# A minibinder on the strands and loops of a Sunxiuqinia cupin

The surface we are looking at belongs to a cupin domain-containing protein from Sunxiuqinia. The binder covers several strands and neighbouring loops, where hydrophobic side chains mingle with acidic ones.

The target, possibly one domain of the protein: MKKLFLVIAIAIFLSGCTKAQEIAKVEKTVIVQGTKTWDGTILPLYPQGQPEVTLVKFTIPPHTKLEWHKHTVINVGYMLKGSLSVISEHGDELILNEGDPIIELVNTSHYGENKTDAPVEIMVFYAGVKNEPFTILNED

The starting binder, 64 residues long: QRELTAKEVLYILSKYYDETGNYNAKEGIKYLIEELKKQGFSDETIKKAVKIARRYVSPIFPMI

Modelled complex:
């Protein structure tokens, strides 16, 4: 019995030594790349004029439905937190979870909704033109 | 009667948001209409201001 106890202690100690090897490299991960929006529509050409880029962080409370609108410029989002639904005028729905990208609709009406009990955080980049608004609220 | 600029429309809408915290842009547009009526603007002028608002609400009200 005393000799068996010593063997168990050694086995436990050796198991601990095989853990954890870190990767010490620069890593690149492509999150999204494409020429189409999430509904399969081809992106528009880049506009003429002085570029004005905008980066926005949205924080959307639980059970919040945002308004129908459209964007007139290329825009790309990245989900930081939570789960967001995006609904198009064609009845398509995209569900975004944490870490998901979106190449958002251009010139097609849509809205976002947080249907969940947790807040949503999403980062959105807009490739705009100086002095030109790029988001248009739908009419009633 | 003069037309409102986008800057003037945005000022009224930003004041609504600062006072209420309400991020529903259509409620902000209702406030814009009521405010312009109080100031004596014609229905035609108000209609033009609403068209401006629809293009310029995004800096104030979230849309995703």
């Amino acid at each position: 019995m005393k000799k068996l106890f010593l063997v168990i202690a050694i086995a436990i100690f050796l198991s601990g030594c095989t853990k954890a090897q870190e990767i010490a490299k620069v890593e690149k991960t492509v999150i999204v790349q494409g020429t189409k929006t999430w509904d399969g529509t081809i992106l528009p050409l880049y506009p003429q004029g002085q570029p004005e880029v905008t980066l926005v962080k949205f924080t959307i409370p639980p059970h919040t439905k945002l308004e129908w609108h459209k964007h007139t410029v290329i825009n790309v989002g990245y989900m930081l937190k939570g789960s967001l639904s995006v609904i198009s005028e064609h009845g398509d729905e995209l569900i975004l979870n944490e870490g998901d990208p979106i190449i958002e609709l251009v010139n097609t009406s849509h809205y976002g909704e947080n249907k969940t009990d947790a807040p949503v955080e999403i980062m959105v980049f807009y490739a705009g033109v100086k002095n030109e608004p790029f988001t248009i609220l739908n009419e009633d | 009667q003069r037309e409102l600029t986008a800057k003037e429309v945005l000022y009224i809408l930003s004041k609504y948001y600062d006072e209420t915290g309400n991020y529903n842009a259509k409620e902000g547009i209702k406030y814009l209409i009521e405010e312009l009526k109080k100031q004596g603007f014609s229905d035609e002028t108000i209609k033009k201001a609403v068209k401006i608002a629809r293009r310029y609400v995004s800096p104030i009200f979230p849309m995703i």

Every structure and outcome here is computed, and none has been checked by experiment. Each variant is built on the incumbent, the best design so far, and compared with it.

## Helix 2, helix 3 and the tail

We begin in the binder's helix 2 with A25E. Ala25 rests against the target's Leu137, and its backbone hydrogen-bonds to the target's Glu67. Predicted affinity is lower than the incumbent's. No reliable bound arrangement emerges, perhaps because glutamate crowds a snug spot and brings negative charge near Glu67.

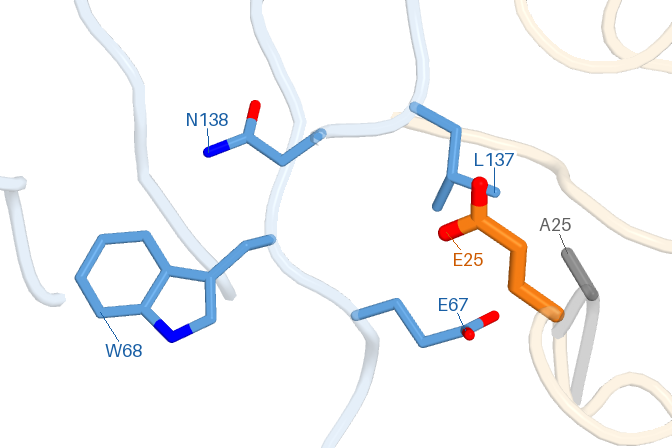
A25E overlaid on the earlier complex near the target's Glu67 and Leu137, with the old side chain gray, the new one orange and target residues blue. Only one of the repeated predictions is pictured each time, with dashes for its possible hydrogen bonds; a bond that most other predictions lack is treated as absent in the text.

P62A alters the binder's tail, where Pro62 leans on the target's Phe58. Introduced into the incumbent, it produces a loss in predicted binding. The variant's placement is uncertain; proline probably both stiffens the tail and gives the aromatic ring a partner.

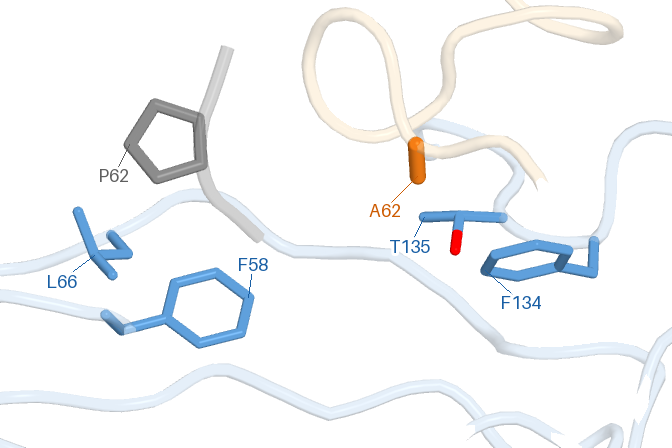
P62A overlaid on the earlier complex, with the target's Phe58 and Leu66.

Y56I replaces a tyrosine in the binder's helix 3 that lies against the target's Pro133. Predicted binding stays level. Isoleucine only grazes Pro133, which suggests that this contact contributes little. We keep tyrosine.

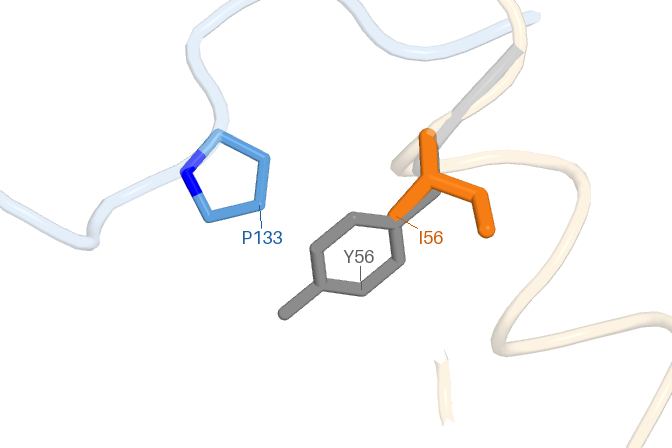
Y56I beside the target's Pro133.

Next is R54P. The binder's Arg54 pairs backbone to backbone with the target's Leu137, makes a further hydrogen bond to that backbone, and forms a salt bridge with the target's Glu139. The result is a predicted affinity loss, with no dependable model of the complex. Proline lacks an amide hydrogen and may distort the helix, upsetting the backbone pairing.

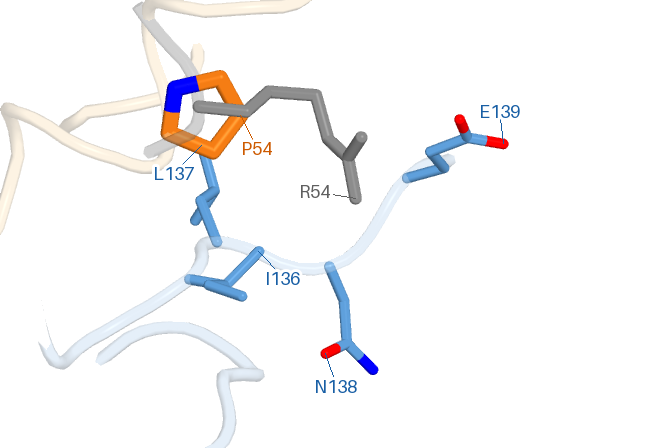
R54P overlaid on the earlier complex, along the target's Ile136 to Glu139.

## Around the target's Leu137

M63Y changes the binder's Met63, which nestles against the target's His69, Thr135 and Leu137. Predicted affinity falls below the incumbent's. The variant finds no convincing placement, plausibly because a rigid ring cannot fit where methionine bends.

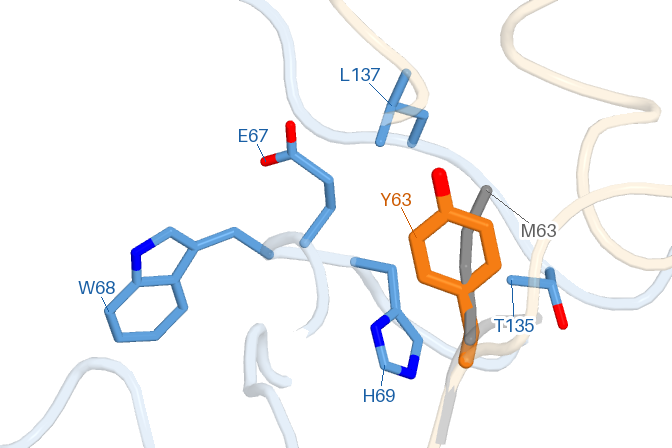
M63Y among the target's His69, Thr135 and Leu137.

A25G removes the methyl group from the binder's Ala25, the neighbour of the target's Glu67 and Leu137. It produces a loss in modelled binding and leaves the complex ill-defined. Glycine offers less surface and favors helices less, so with glutamate also faring worse, this spot seems to suit something small but not absent.

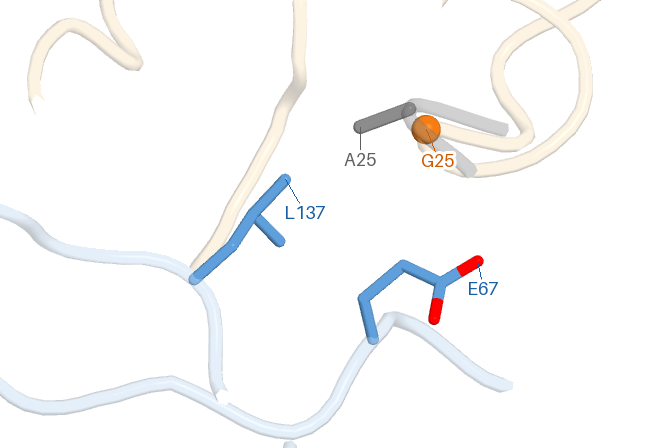
A25G near the target's Glu67 and Leu137.

R54T and S58L arrive together. The binder's Arg54 holds the target's Leu137 and Glu139, while its Ser58 touches the target's Thr135. Predicted binding drops sharply, and no trustworthy arrangement remains. Threonine may strain the helix, or leucine may crowd Thr135; we cannot separate the two.

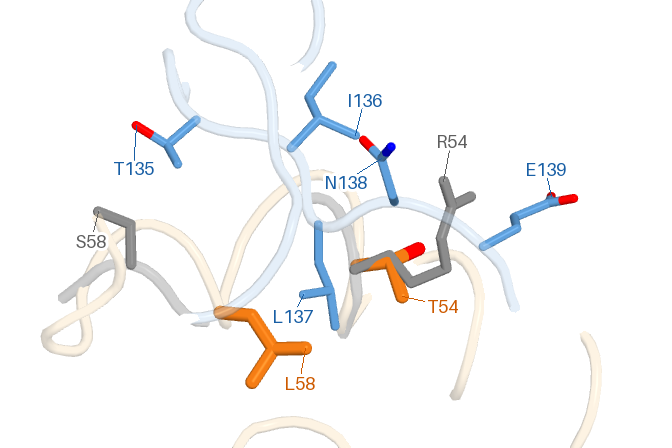
R54T and S58L overlaid on the earlier complex, along the target's Thr135 to Glu139.

M63A shortens the binder side chain that meets the target's His69, Thr135 and Leu137. This gives a predicted affinity loss, again without a settled complex. Alanine probably leaves empty a space that methionine fills.

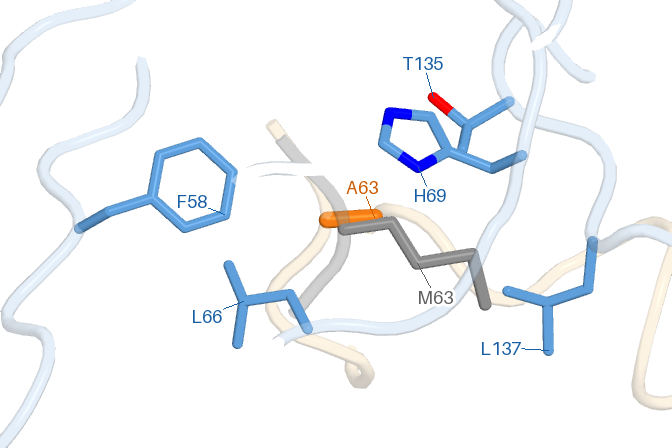
M63A with the target's His69, Thr135 and Leu137.

Now consider K26A. The binder's Lys26 hydrogen-bonds through its backbone to the target's Glu67, touches its Leu137 and forms a salt bridge with its Asp140. Predicted affinity is lower than the incumbent's. The new contacts cannot be read reliably, but alanine presumably lacks the reach and polarity to engage Asp140.

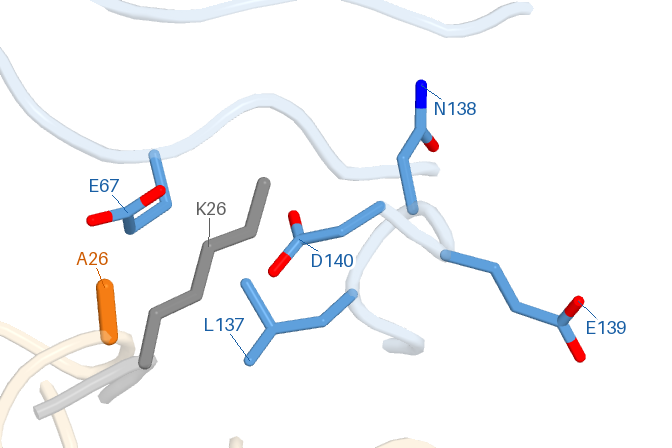
K26A near the target's Glu67, Leu137 and Asp140.

## The C-terminus and the loop before helix 2

I64S changes the binder's C-terminal residue. Ile64 sits among the target's Phe58, Leu84, Ile122 and Val124, with backbone hydrogen bonds to its His69 and Gly112. The substitution produces a large loss in predicted binding, and the binder's position becomes doubtful. A small polar serine is likely a poor filling for this hydrophobic pocket.

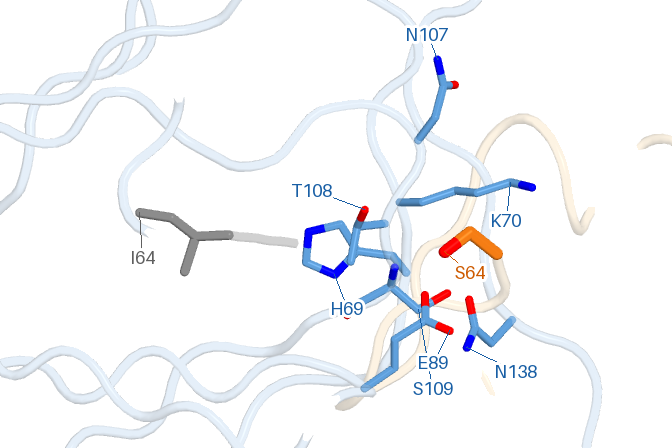
I64S overlaid on the earlier complex, with target residues including His69, Lys70 and Asn107.

N24S sits in the loop before helix 2, where the binder's Asn24 only brushes the target's Glu67. Predicted binding rises. Ser24 hydrogen-bonds to Glu67, its short hydroxyl side chain apparently better placed than the amide. This variant becomes the incumbent.

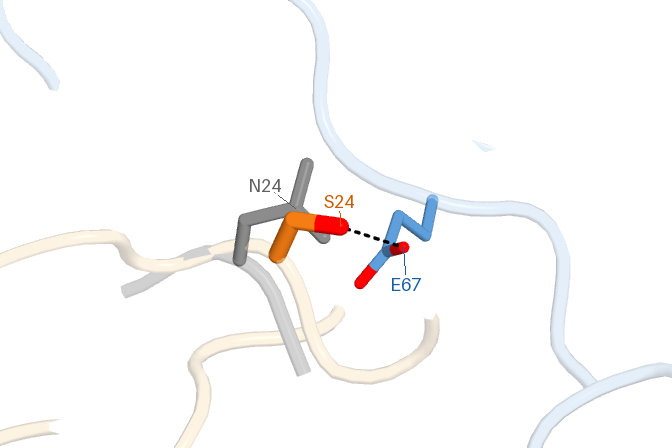
N24S beside the target's Glu67.

I64V trims the binder's Ile64, which in this incumbent contacts the target's Phe58, Ile122 and Val124 and pairs with the backbone of its Gly112. Predicted affinity is at parity. Valine keeps Phe58, Ile122 and Gly112 and trades Val124 for the target's Leu66, so the pocket seems to accept either branched hydrophobe. Isoleucine stays.

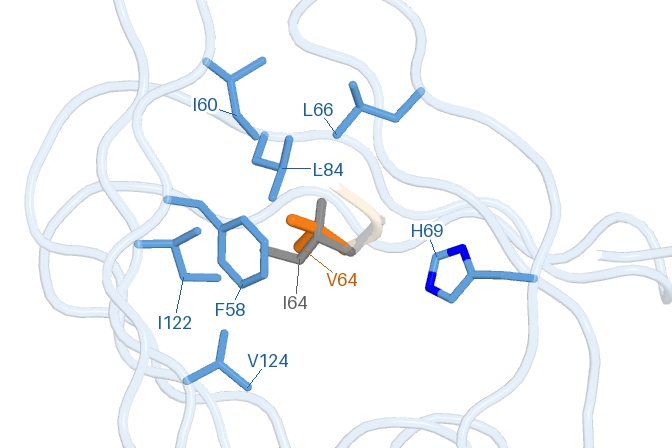
I64V among the target's Phe58, Leu66, Ile122 and Val124.

## The target's Leu137 to Asp140 stretch

R54Y replaces the binder arginine that bonds to the backbone of the target's Leu137 and to the charge of its Glu139. Predicted affinity is higher than the incumbent's. Tyr54 gives up the salt bridge and the additional hydrogen bond, but keeps the backbone pairing and lies along the target's Leu137, Asn138 and Glu139. The binder's Lys26 also gains a hydrogen bond to the Asn138 backbone, and its Val57 meets Leu137. Broad contact apparently outweighs the charge pair, and we carry Tyr54 forward.

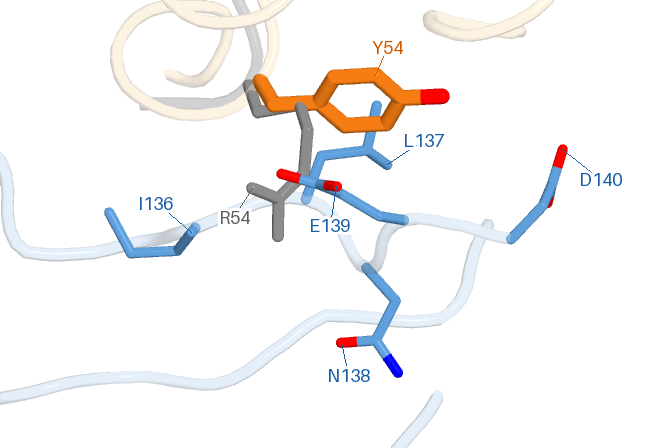
R54Y along the target's Leu137, Asn138 and Glu139.

With K26H we return to the binder's Lys26, which now engages the target's Glu67, Leu137, Asn138 backbone and Asp140. The substitution produces a gain in predicted binding. His26 keeps those partners, replaces the Asp140 salt bridge with a hydrogen bond and close contact, and adds a hydrogen bond to Glu67. A polar ring seems to serve this acidic patch well, and it joins the incumbent.

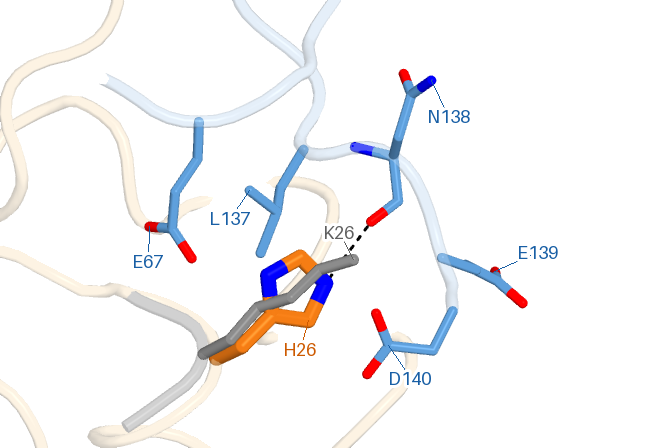
K26H with the target's Glu67, Leu137, Asn138 and Asp140.

## The loop after helix 3 and its neighbours

M63R puts a charge in place of the binder's Met63, beside the target's His69, Thr135 and Leu137. Predicted binding drops steeply, with no credible bound arrangement. Arginine is probably too long and too costly to bury here, even with the target's Glu67 nearby.

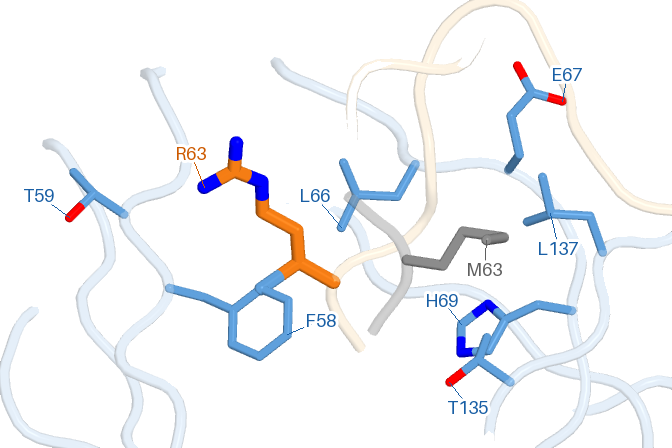
M63R near the target's Glu67, His69, Thr135 and Leu137.

S58A and M63L come as a pair. The binder's Ser58 touches the target's Thr135, and its Met63 touches that threonine, His69 and Leu137. Together they yield a predicted affinity gain. Ala58 retains Thr135, Leu63 retains methionine's partners and adds the target's Glu67, and the binder's Pro62 reaches the target's Leu66. A closer nonpolar fit is plausible, though neither substitution can be credited alone. Both are carried forward.

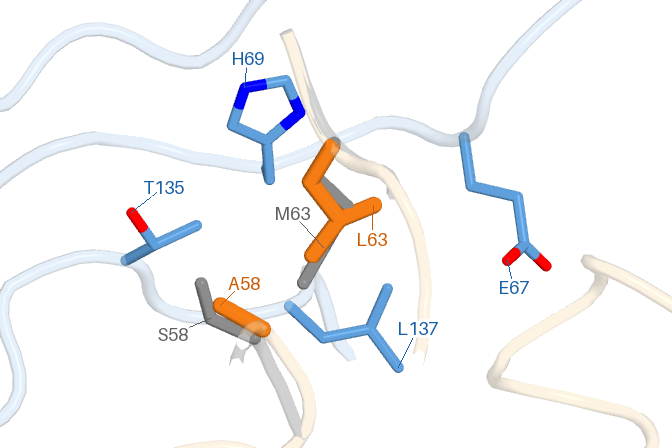
M63L and S58A with the target's Glu67, His69, Thr135 and Leu137.

Another pair is I29Y with L63V. The binder's Ile29, in helix 2, scarcely reaches the target's Leu137, while its Leu63 contacts the target's Glu67, His69, Thr135 and Leu137. Predicted affinity is far lower than the incumbent's, and the binder's placement is unresolved. Valine may be too short, or tyrosine may disturb the helix's packing; either or both could be responsible.

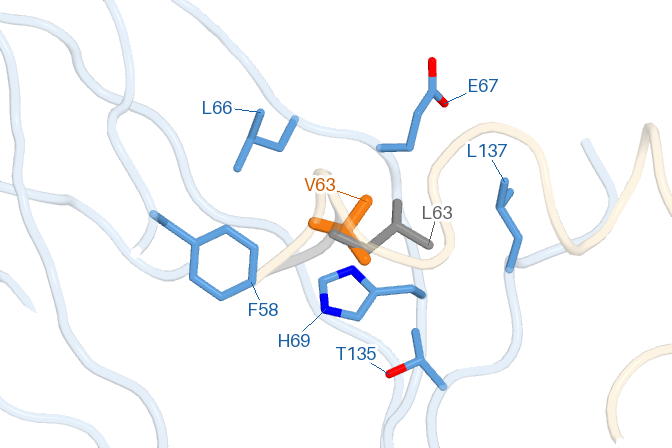
L63V among the target's Glu67, His69, Thr135 and Leu137.

V57A shrinks the binder's Val57, which rests against the target's Leu137. It produces a loss in predicted binding. Ala57 makes no lasting target contact, and the binder's Arg55 loses the target's Ile136. The binder's His26 and Ile64 gain contact with the target's Glu67 and Leu66, respectively, but this apparently cannot make up for the losses. We keep valine.

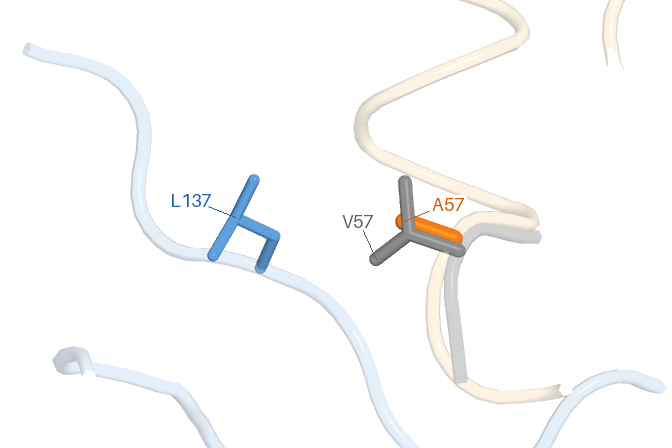
V57A beside the target's Leu137.

## What this surface asks of a binder

The best design carries N24S, K26H, R54Y, S58A and M63L. Its modelled interface is confident, and it is predicted to bind far better than the start.

Its sequence: QRELTAKEVLYILSKYYDETGNYSAHEGIKYLIEELKKQGFSDETIKKAVKIAYRYVAPIFPLI

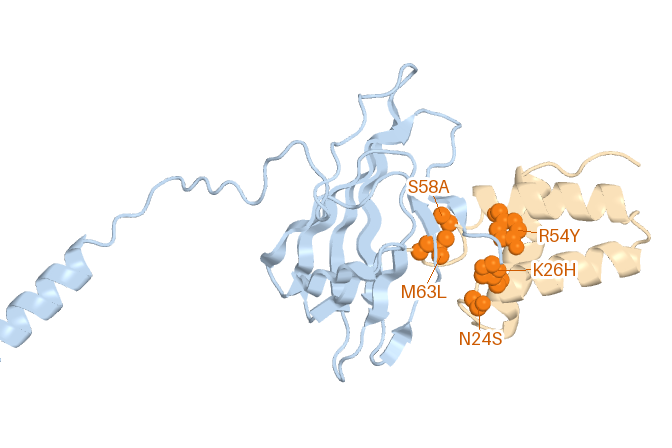
The whole final complex, with the target pale blue, the binder pale orange and the side chains that differ from the start as orange spheres.

The predictions favor a binder that surrounds the target's Leu137, here using Ala25, His26, Tyr54, Val57 and Leu63. Binder position 54 does best with an aromatic ring and intact backbone pairing, while position 56 accepts either tyrosine or isoleucine. Toward the target's Glu67 and Asp140, the predictions favor hydrogen-bonding side chains, serine at binder position 24 and histidine at 26, over preserving a salt bridge.

In the binder's tail, they favor proline at 62 against the target's Phe58, and isoleucine or valine at 64 in the hydrophobic pocket. Position 63 suits a medium-sized aliphatic side chain, with leucine doing best alongside alanine at 58.

They argue against glutamate or glycine at binder position 25, proline at 54, alanine at 26, 57, 62 or 63, tyrosine or arginine at 63, and serine at 64. R54T with S58L, and I29Y with L63V, are disfavored as pairs, with their individual effects unknown.